# Side-chain chemistry of a nanobody against a Mycobacterium gordonae glycoside hydrolase

Alanine-rich helices offer a binder few side chains to grip. This site on a glycoside hydrolase from Mycobacterium gordonae combined such helices with two phenylalanines and a rim of charged residues, so a binder had to cover nonpolar surface while accommodating the charges beside it. All structures and binding effects described here were computed, and none was measured.

Target sequence, possibly one domain of the enzyme: MQRDTILAARAVSAAFPEIRTIGGVRPDSLKWHPNGQAIDVMIPDPTSAHGKALGDAVMRFAMAHRQQFNINHVIWQQTIHNPDGSSSLMENRGSATQNHMDHVHIATNGGGFPHGGESYRL

Starting nanobody (VHH) sequence: QVQLVESGGGSVQAGGSLRLSCVASGDIETLVYMGWFRQAPGKEREGVAALRTFTGTTYYADSVKGRFTVSLDNAKNTVYLQMNSLKPEDTALYYCAATSDPYARPLTASDYKYWGQGTQVTVSA

The two are predicted to dock like this:
Amino acid sequence: MQRDTILAARAVSAAFPEIRTIGGVRPDSLKWHPNGQAIDVMIPDPTSAHGKALGDAVMRFAMAHRQQFNINHVIWQQTIHNPDGSSSLMENRGSATQNHMDHVHIATNGGGFPHGGESYRL
Amino acid sequence: QVQLVESGGGSVQAGGSLRLSCVASGDIETLVYMGWFRQAPGKEREGVAALRTFTGTTYYADSVKGRFTVSLDNAKNTVYLQMNSLKPEDTALYYCAATSDPYARPLTASDYKYWGQGTQVTVSA
């Protein structure tokens, strides 16, 4: 993963010990995951009131740190959030996973791949 | 910059109650922990109670569990410490503290960046 994406992933894991799985680099038709610029924060029990609140908290945390993480966008519950504070409802893609109802997608502008010895403190 | 202003300290007899308040202002959007620390004369500053601001998860020192309650009013940016069943050993200067560091240990004073001036709590026998 690229520097900004590593920073975001580690910070989310530290702030939310309830999160058990964060996906990173994977094949995708869009550049974000293949290019190491996105993570999927998997929300336990995402349809429950507790799971929805946790997903909201992760989204708010990422957006609160948008300058530090160099955020390009965050997607949660079929809603895309932009670094200027704007948001919009996305088109229905047919499934809970495709509509980001079970994970928080966090995309960064990248910051390059690490060389070792980097600091990831906020 | 974050500013923290405590209030609600005072003197009370053992078994009594006090409620401390801490109003946060400034760049508070990124705060991950807010909490209460105390320092008795001749002792080191110790963690009392804290919460994670994004989830409301609470943390307590063993010495205060069941007696103290930390809470947050997001609308007022105010964290409270309700102190019940007070004992003479609770006598200390109580500090509000906050940090934006998600790696912070919630009851470890050295992991907190922002501090109030403190409010005195005195519990007489």

Residues were numbered sequentially along each chain, without an antibody numbering scheme. Each step made one substitution in the current lead, the best design up to that point, and was compared with it.

## CDR3 and CDR1 at the edges of the site

Step 1, p.Tyr103Arg in CDR3, scored below the starting design. The tyrosine had packed against Ala14 and Arg121 of the target, whereas the arginine variant could not be docked with confidence. Trading a flat ring for a flexible cation next to a target arginine may have both weakened packing and introduced repulsion.

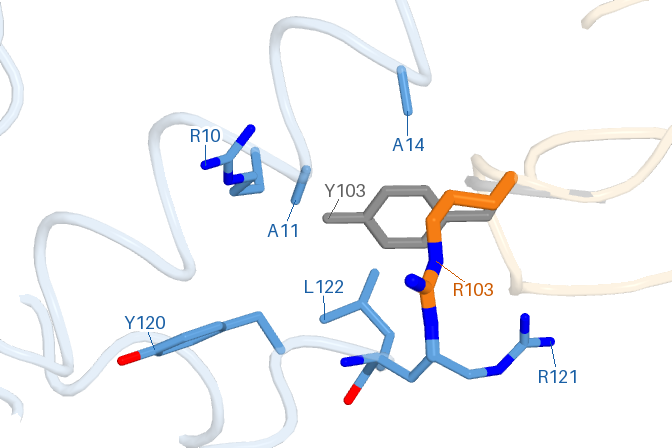
The p.Tyr103Arg substitution near target Ala14 and Arg121, with the old side chain in gray, the new one in orange and target residues in blue. In every panel, a dashed line is a polar contact in that particular model; the description keeps to bonds found in a majority of the models.

In step 2, p.Thr30His in CDR1 was predicted to be deleterious. Thr30 had rested on the target's helical Ala64 and His65, and no reliable complex emerged with histidine in its place. An imidazole ring may have been too bulky for a spot that accommodated a short, branched side chain. The starting design remained the current lead.

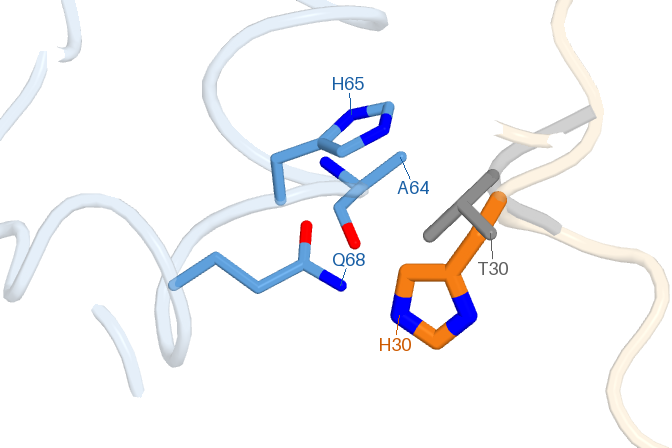
The p.Thr30His substitution beside target Ala64, His65 and Gln68.

## CDR2 beside Phe16 and Glu18

Step 3, p.Thr55Asp in CDR2, scored above the starting design and became the current lead. Thr55 had packed on target Phe16, while the aspartate lay against Ala57, close to the like charge of Glu18. Neighboring contacts shifted too. Binder Arg52 moved its packing from target Pro17 to Phe16, and binder Phe54 from Phe16 to Ala57. Binder Pro102 gained a backbone-to-backbone hydrogen bond with Ala15, and binder Thr30 lost touch with Ala64. Because two adjacent carboxylates would ordinarily repel, the benefit may have come from this wider reseating of the loops.

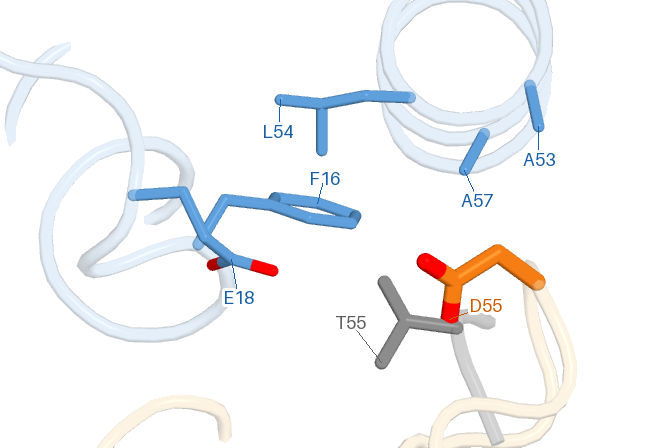
The p.Thr55Asp substitution among target Phe16, Glu18 and Ala57.

In step 4, p.Arg52Asn in CDR2 left the nanobody far less likely to bind, by the model. Arg52 had hydrogen-bonded to the backbone of target Ala15, packed on Phe16 and formed a salt bridge with Glu18. The variant had no dependable binding geometry. Asparagine, short and neutral, probably could not supply the reach and charge that let one arginine serve all these roles.

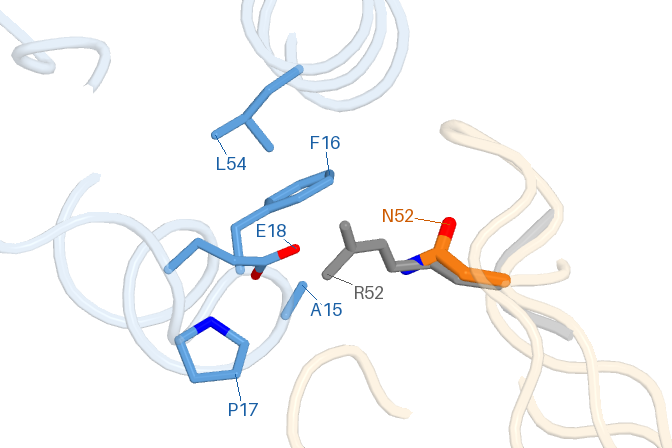
The p.Arg52Asn variant laid onto the earlier design's pose, near target Ala15, Phe16 and Glu18.

## Acidic side chains of the binding loops

Step 5, p.Asp101Asn in CDR3, was far inferior by the score. Asp101 had formed a salt bridge with target Arg121, and the amide variant's placement was uncertain. Since asparagine nearly preserves the size and shape of aspartate, the result pointed to the negative charge as the important feature.

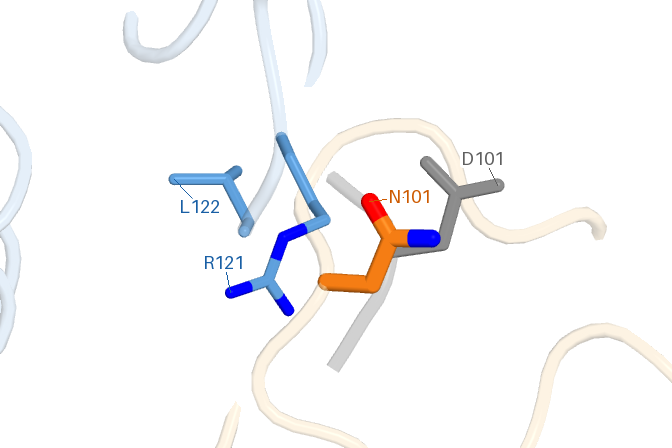
The p.Asp101Asn substitution beside target Arg121 and Leu122.

In step 6, p.Glu29Asp in CDR1 scored below the current lead. Glu29 had packed on target Ala64 and paired with Arg66, but the aspartate only grazed Ala64 and made no salt bridge. Binder Thr30 gained a backbone hydrogen bond to His65, while binder Pro102 lost its bond to Ala15. The charge was unchanged, so a side chain shorter by one methylene apparently lacked the necessary reach.

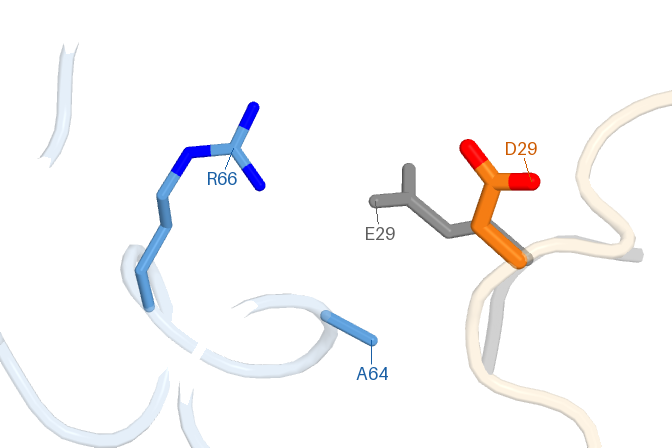
The p.Glu29Asp substitution beside target Ala64 and Arg66.

Step 7, p.Asp55Asn in CDR2, was predicted to be strongly deleterious. Asp55 had touched target Ala57 and sat near Glu18, and neutralizing it might have been expected to relieve repulsion. Instead, the model found no convincing complex. Aspartate had thus outscored both threonine and asparagine here, a preference that the contacts did not explain. The current lead still carried p.Thr55Asp alone.

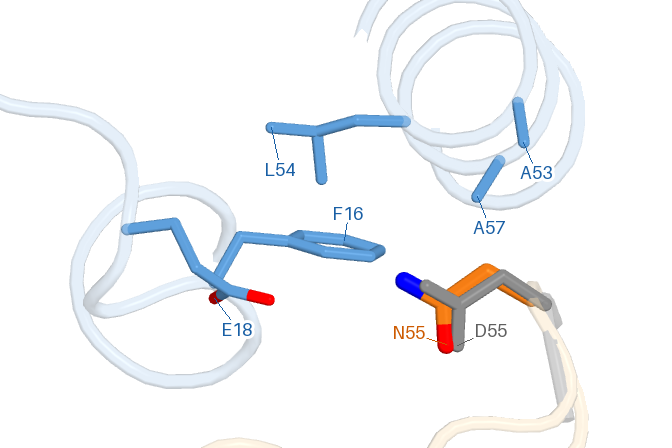
The p.Asp55Asn variant laid onto the earlier design's pose, near target Phe16, Glu18 and Ala57.

## The helical faces opposite CDR3 and CDR1

Step 8, p.Tyr103Glu in CDR3, scored far below the current lead. In that design, Tyr103 packed on target Arg10 as well as Ala14 and Arg121. Glutamate offered a charge complementary to both arginines, yet no trustworthy pose resulted. With both charges now disfavored here, loss of the ring seemed a better common explanation than electrostatics.

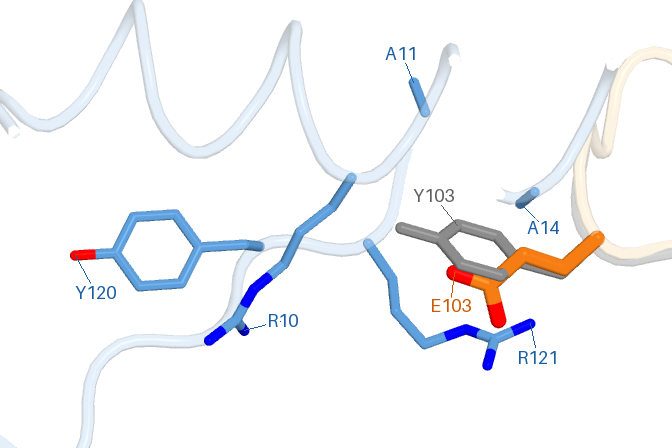
The p.Tyr103Glu variant laid onto the earlier design's pose, near target Arg10, Ala14 and Arg121.

In step 9, p.Thr30Tyr in CDR1 proved far inferior by the score. Thr30 had packed on target His65, and the tyrosine variant could not be placed reliably. Together with the histidine result, this suggested that there was little room for a ring against this helix.

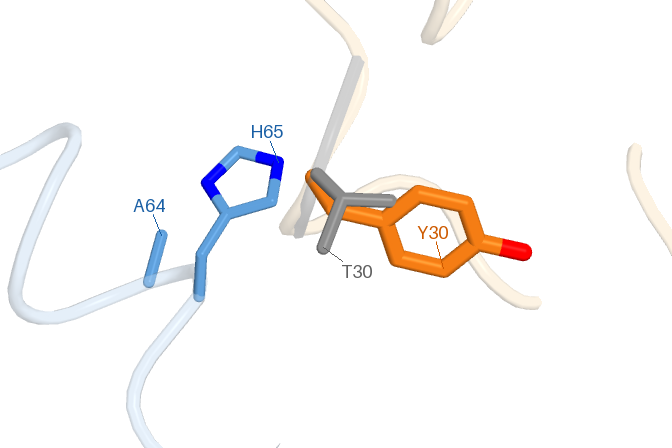
The p.Thr30Tyr variant laid onto the earlier design's pose, beside target Ala64 and His65.

Step 10, p.Tyr103Met in CDR3, made binding much less likely, by the model. Tyrosine's packing on target Arg10, Ala14 and Arg121 gave way to an uncertain arrangement. Methionine is sizable and nonpolar but flexible, so hydrophobicity alone did not appear to replace a rigid aromatic face.

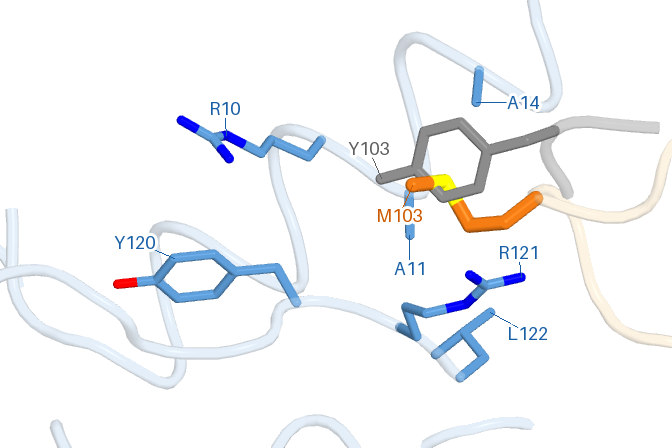
The p.Tyr103Met substitution among target Arg10, Ala14 and Arg121.

In step 11, p.Pro102Asn in CDR3 was predicted to be highly deleterious. Pro102 had nestled among target Ala11, Ala15, Phe61 and Leu122, with its backbone hydrogen-bonded to that of Ala15. The variant yielded no well-defined complex. Asparagine would have brought a polar amide into a nonpolar hollow and removed proline's restraint on the loop, and either could have contributed.

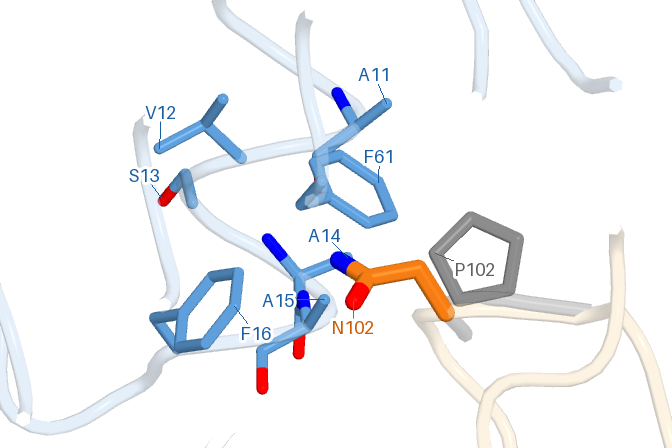
The p.Pro102Asn variant laid onto the earlier design's pose, near target Ala11, Ala15 and Phe61.

Step 12, p.Pro102Met in CDR3, also scored far below the current lead. Although methionine matched the nonpolar character of the target residues around the proline, the model could not settle on a binding mode. Polarity was therefore unlikely to be the whole explanation at this position, and proline's compact shape or backbone rigidity probably mattered.

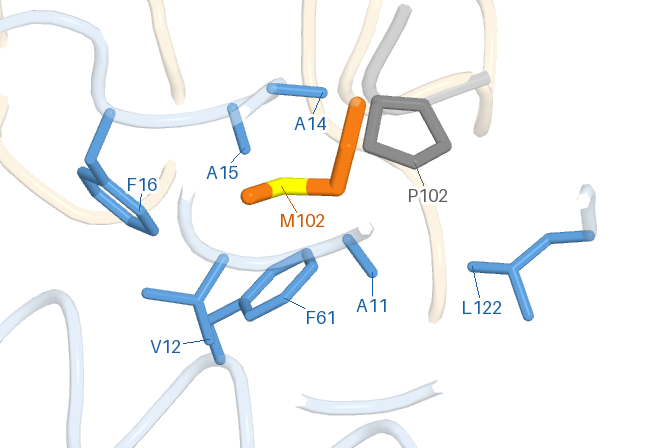
The p.Pro102Met variant laid onto the earlier design's pose, near target Ala11, Ala15, Phe61 and Leu122.

In step 13, p.Tyr103Gln in CDR3 was much inferior by the score. Glutamine can form hydrogen bonds without adding charge, but it lacks the broad surface that tyrosine had laid against target Arg10, Ala14 and Arg121. Its pose was unreliable, again consistent with a need for the ring. None of these substitutions was carried forward.

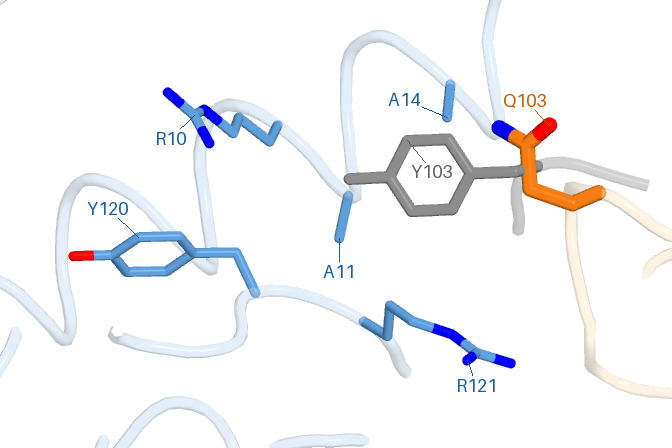
The p.Tyr103Gln substitution among target Arg10, Ala14 and Arg121.

## CDR3 along the target's Ala11 to Ala15 stretch

Step 14, p.Pro106Arg in CDR3, was predicted to be strongly beneficial, and the variant became the current lead. Pro106 had made no persistent contact with the target, whereas the arginine hydrogen-bonded to the backbone of Ala14. Binder Tyr103 also gained a hydrogen bond to the backbone of Ala11, and binder Thr30 formed a backbone hydrogen bond to His65. Binder Pro102 gave up both its packing and its hydrogen bond with Ala15.

Near the end of a helix, backbone carbonyls are often free to accept hydrogen bonds, which would suit a long donor such as arginine. Removing the proline may also have let the loop settle differently, and this step could not separate the two effects.

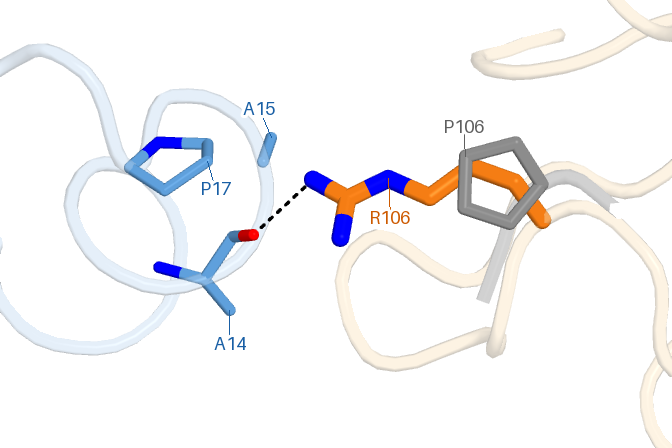
The p.Pro106Arg substitution beside target Ala14, Ala15 and Pro17.

In step 15, p.Tyr103Leu in CDR3 scored below the current lead. Leucine kept the packing on target Ala14 but lost the contacts with Arg10 and Arg121 and the hydrogen bond to Ala11. A smaller aliphatic side chain apparently covered only part of tyrosine's footprint. Unlike earlier replacements here, it retained a defined pose, although that could have reflected the presence of Arg106 in the binder.

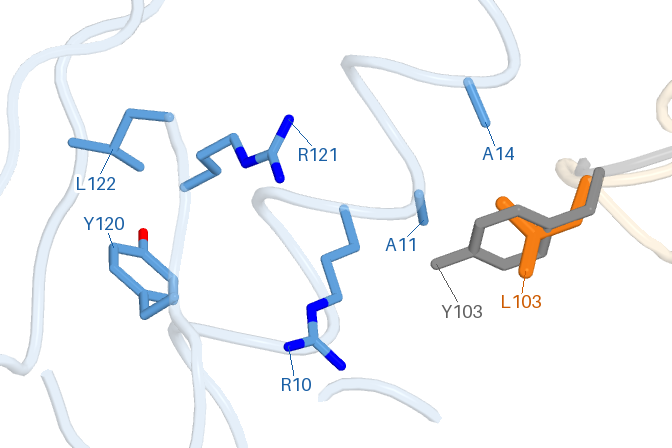
The p.Tyr103Leu substitution among target Arg10, Ala11, Ala14 and Arg121.

Step 16, p.Pro102His in CDR3, left the design far less likely to bind, by the model. Pro102 had packed on target Ala11, Phe61 and Leu122, and the histidine variant gave no credible complex. As with asparagine and methionine, a poorer fit to the hollow or a looser backbone may have been responsible.

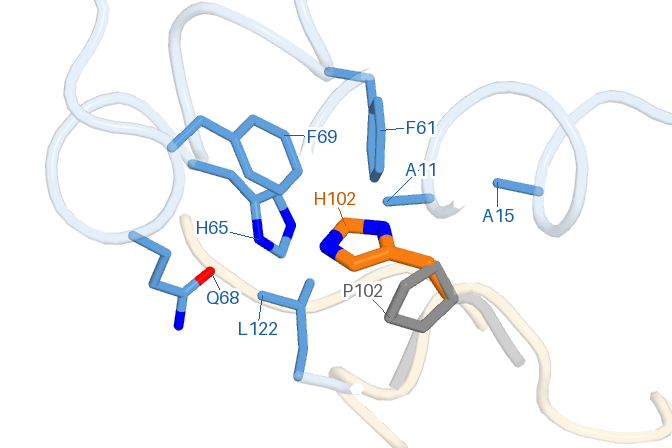
The p.Pro102His variant laid onto the earlier design's pose, near target Ala11, Phe61 and Leu122.

## The assembled interface

The best design overall came from step 14 and carried p.Thr55Asp and p.Pro106Arg. It scored far above the starting nanobody, and its interface was predicted with confidence.

Final sequence: QVQLVESGGGSVQAGGSLRLSCVASGDIETLVYMGWFRQAPGKEREGVAALRTFDGTTYYADSVKGRFTVSLDNAKNTVYLQMNSLKPEDTALYYCAATSDPYARRLTASDYKYWGQGTQVTVSA

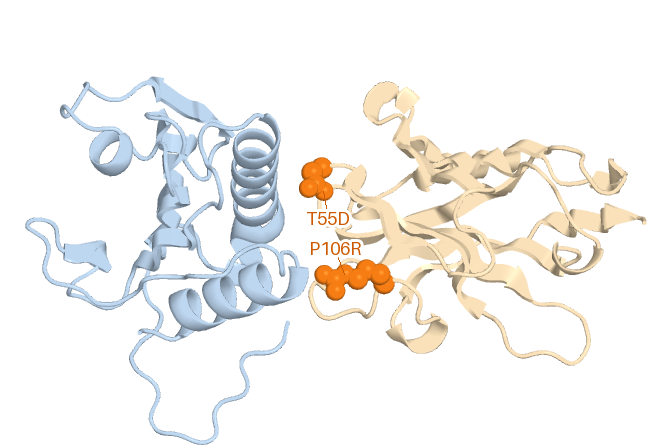
The whole final complex, with the target in pale blue, the binder in pale orange and the side chains that differ from the start as orange spheres.

The predictions favored a nonpolar center built around target Phe61. Binder Pro102 packed there between Ala11 and Leu122, joined by binder Val32 on Phe61 and binder Phe54 across Ala57, Arg60, Phe61 and Ala64, although the latter two binder positions were never varied. Tyrosine was preferred at binder position 103, where it spanned Arg10, Ala14 and Arg121.

Around that center, the model favored hydrogen bonds to the target's backbone, from binder Arg52 to Ala15, Tyr103 to Ala11 and Arg106 to Ala14. It also favored charge pairing, with binder Arg52 opposite Glu18 and binder Asp101 opposite Arg121. Aspartate was preferred at position 55 despite the nearby Glu18, and a small threonine at position 30. Glutamate outscored aspartate at position 29, though its salt bridge was not among the final contacts.

The predictions argued against replacing the binder's Pro102 or the ring of Tyr103, putting a ring at position 30, shortening Glu29, or exchanging the charged residues at 52, 55 and 101 for a neutral amide.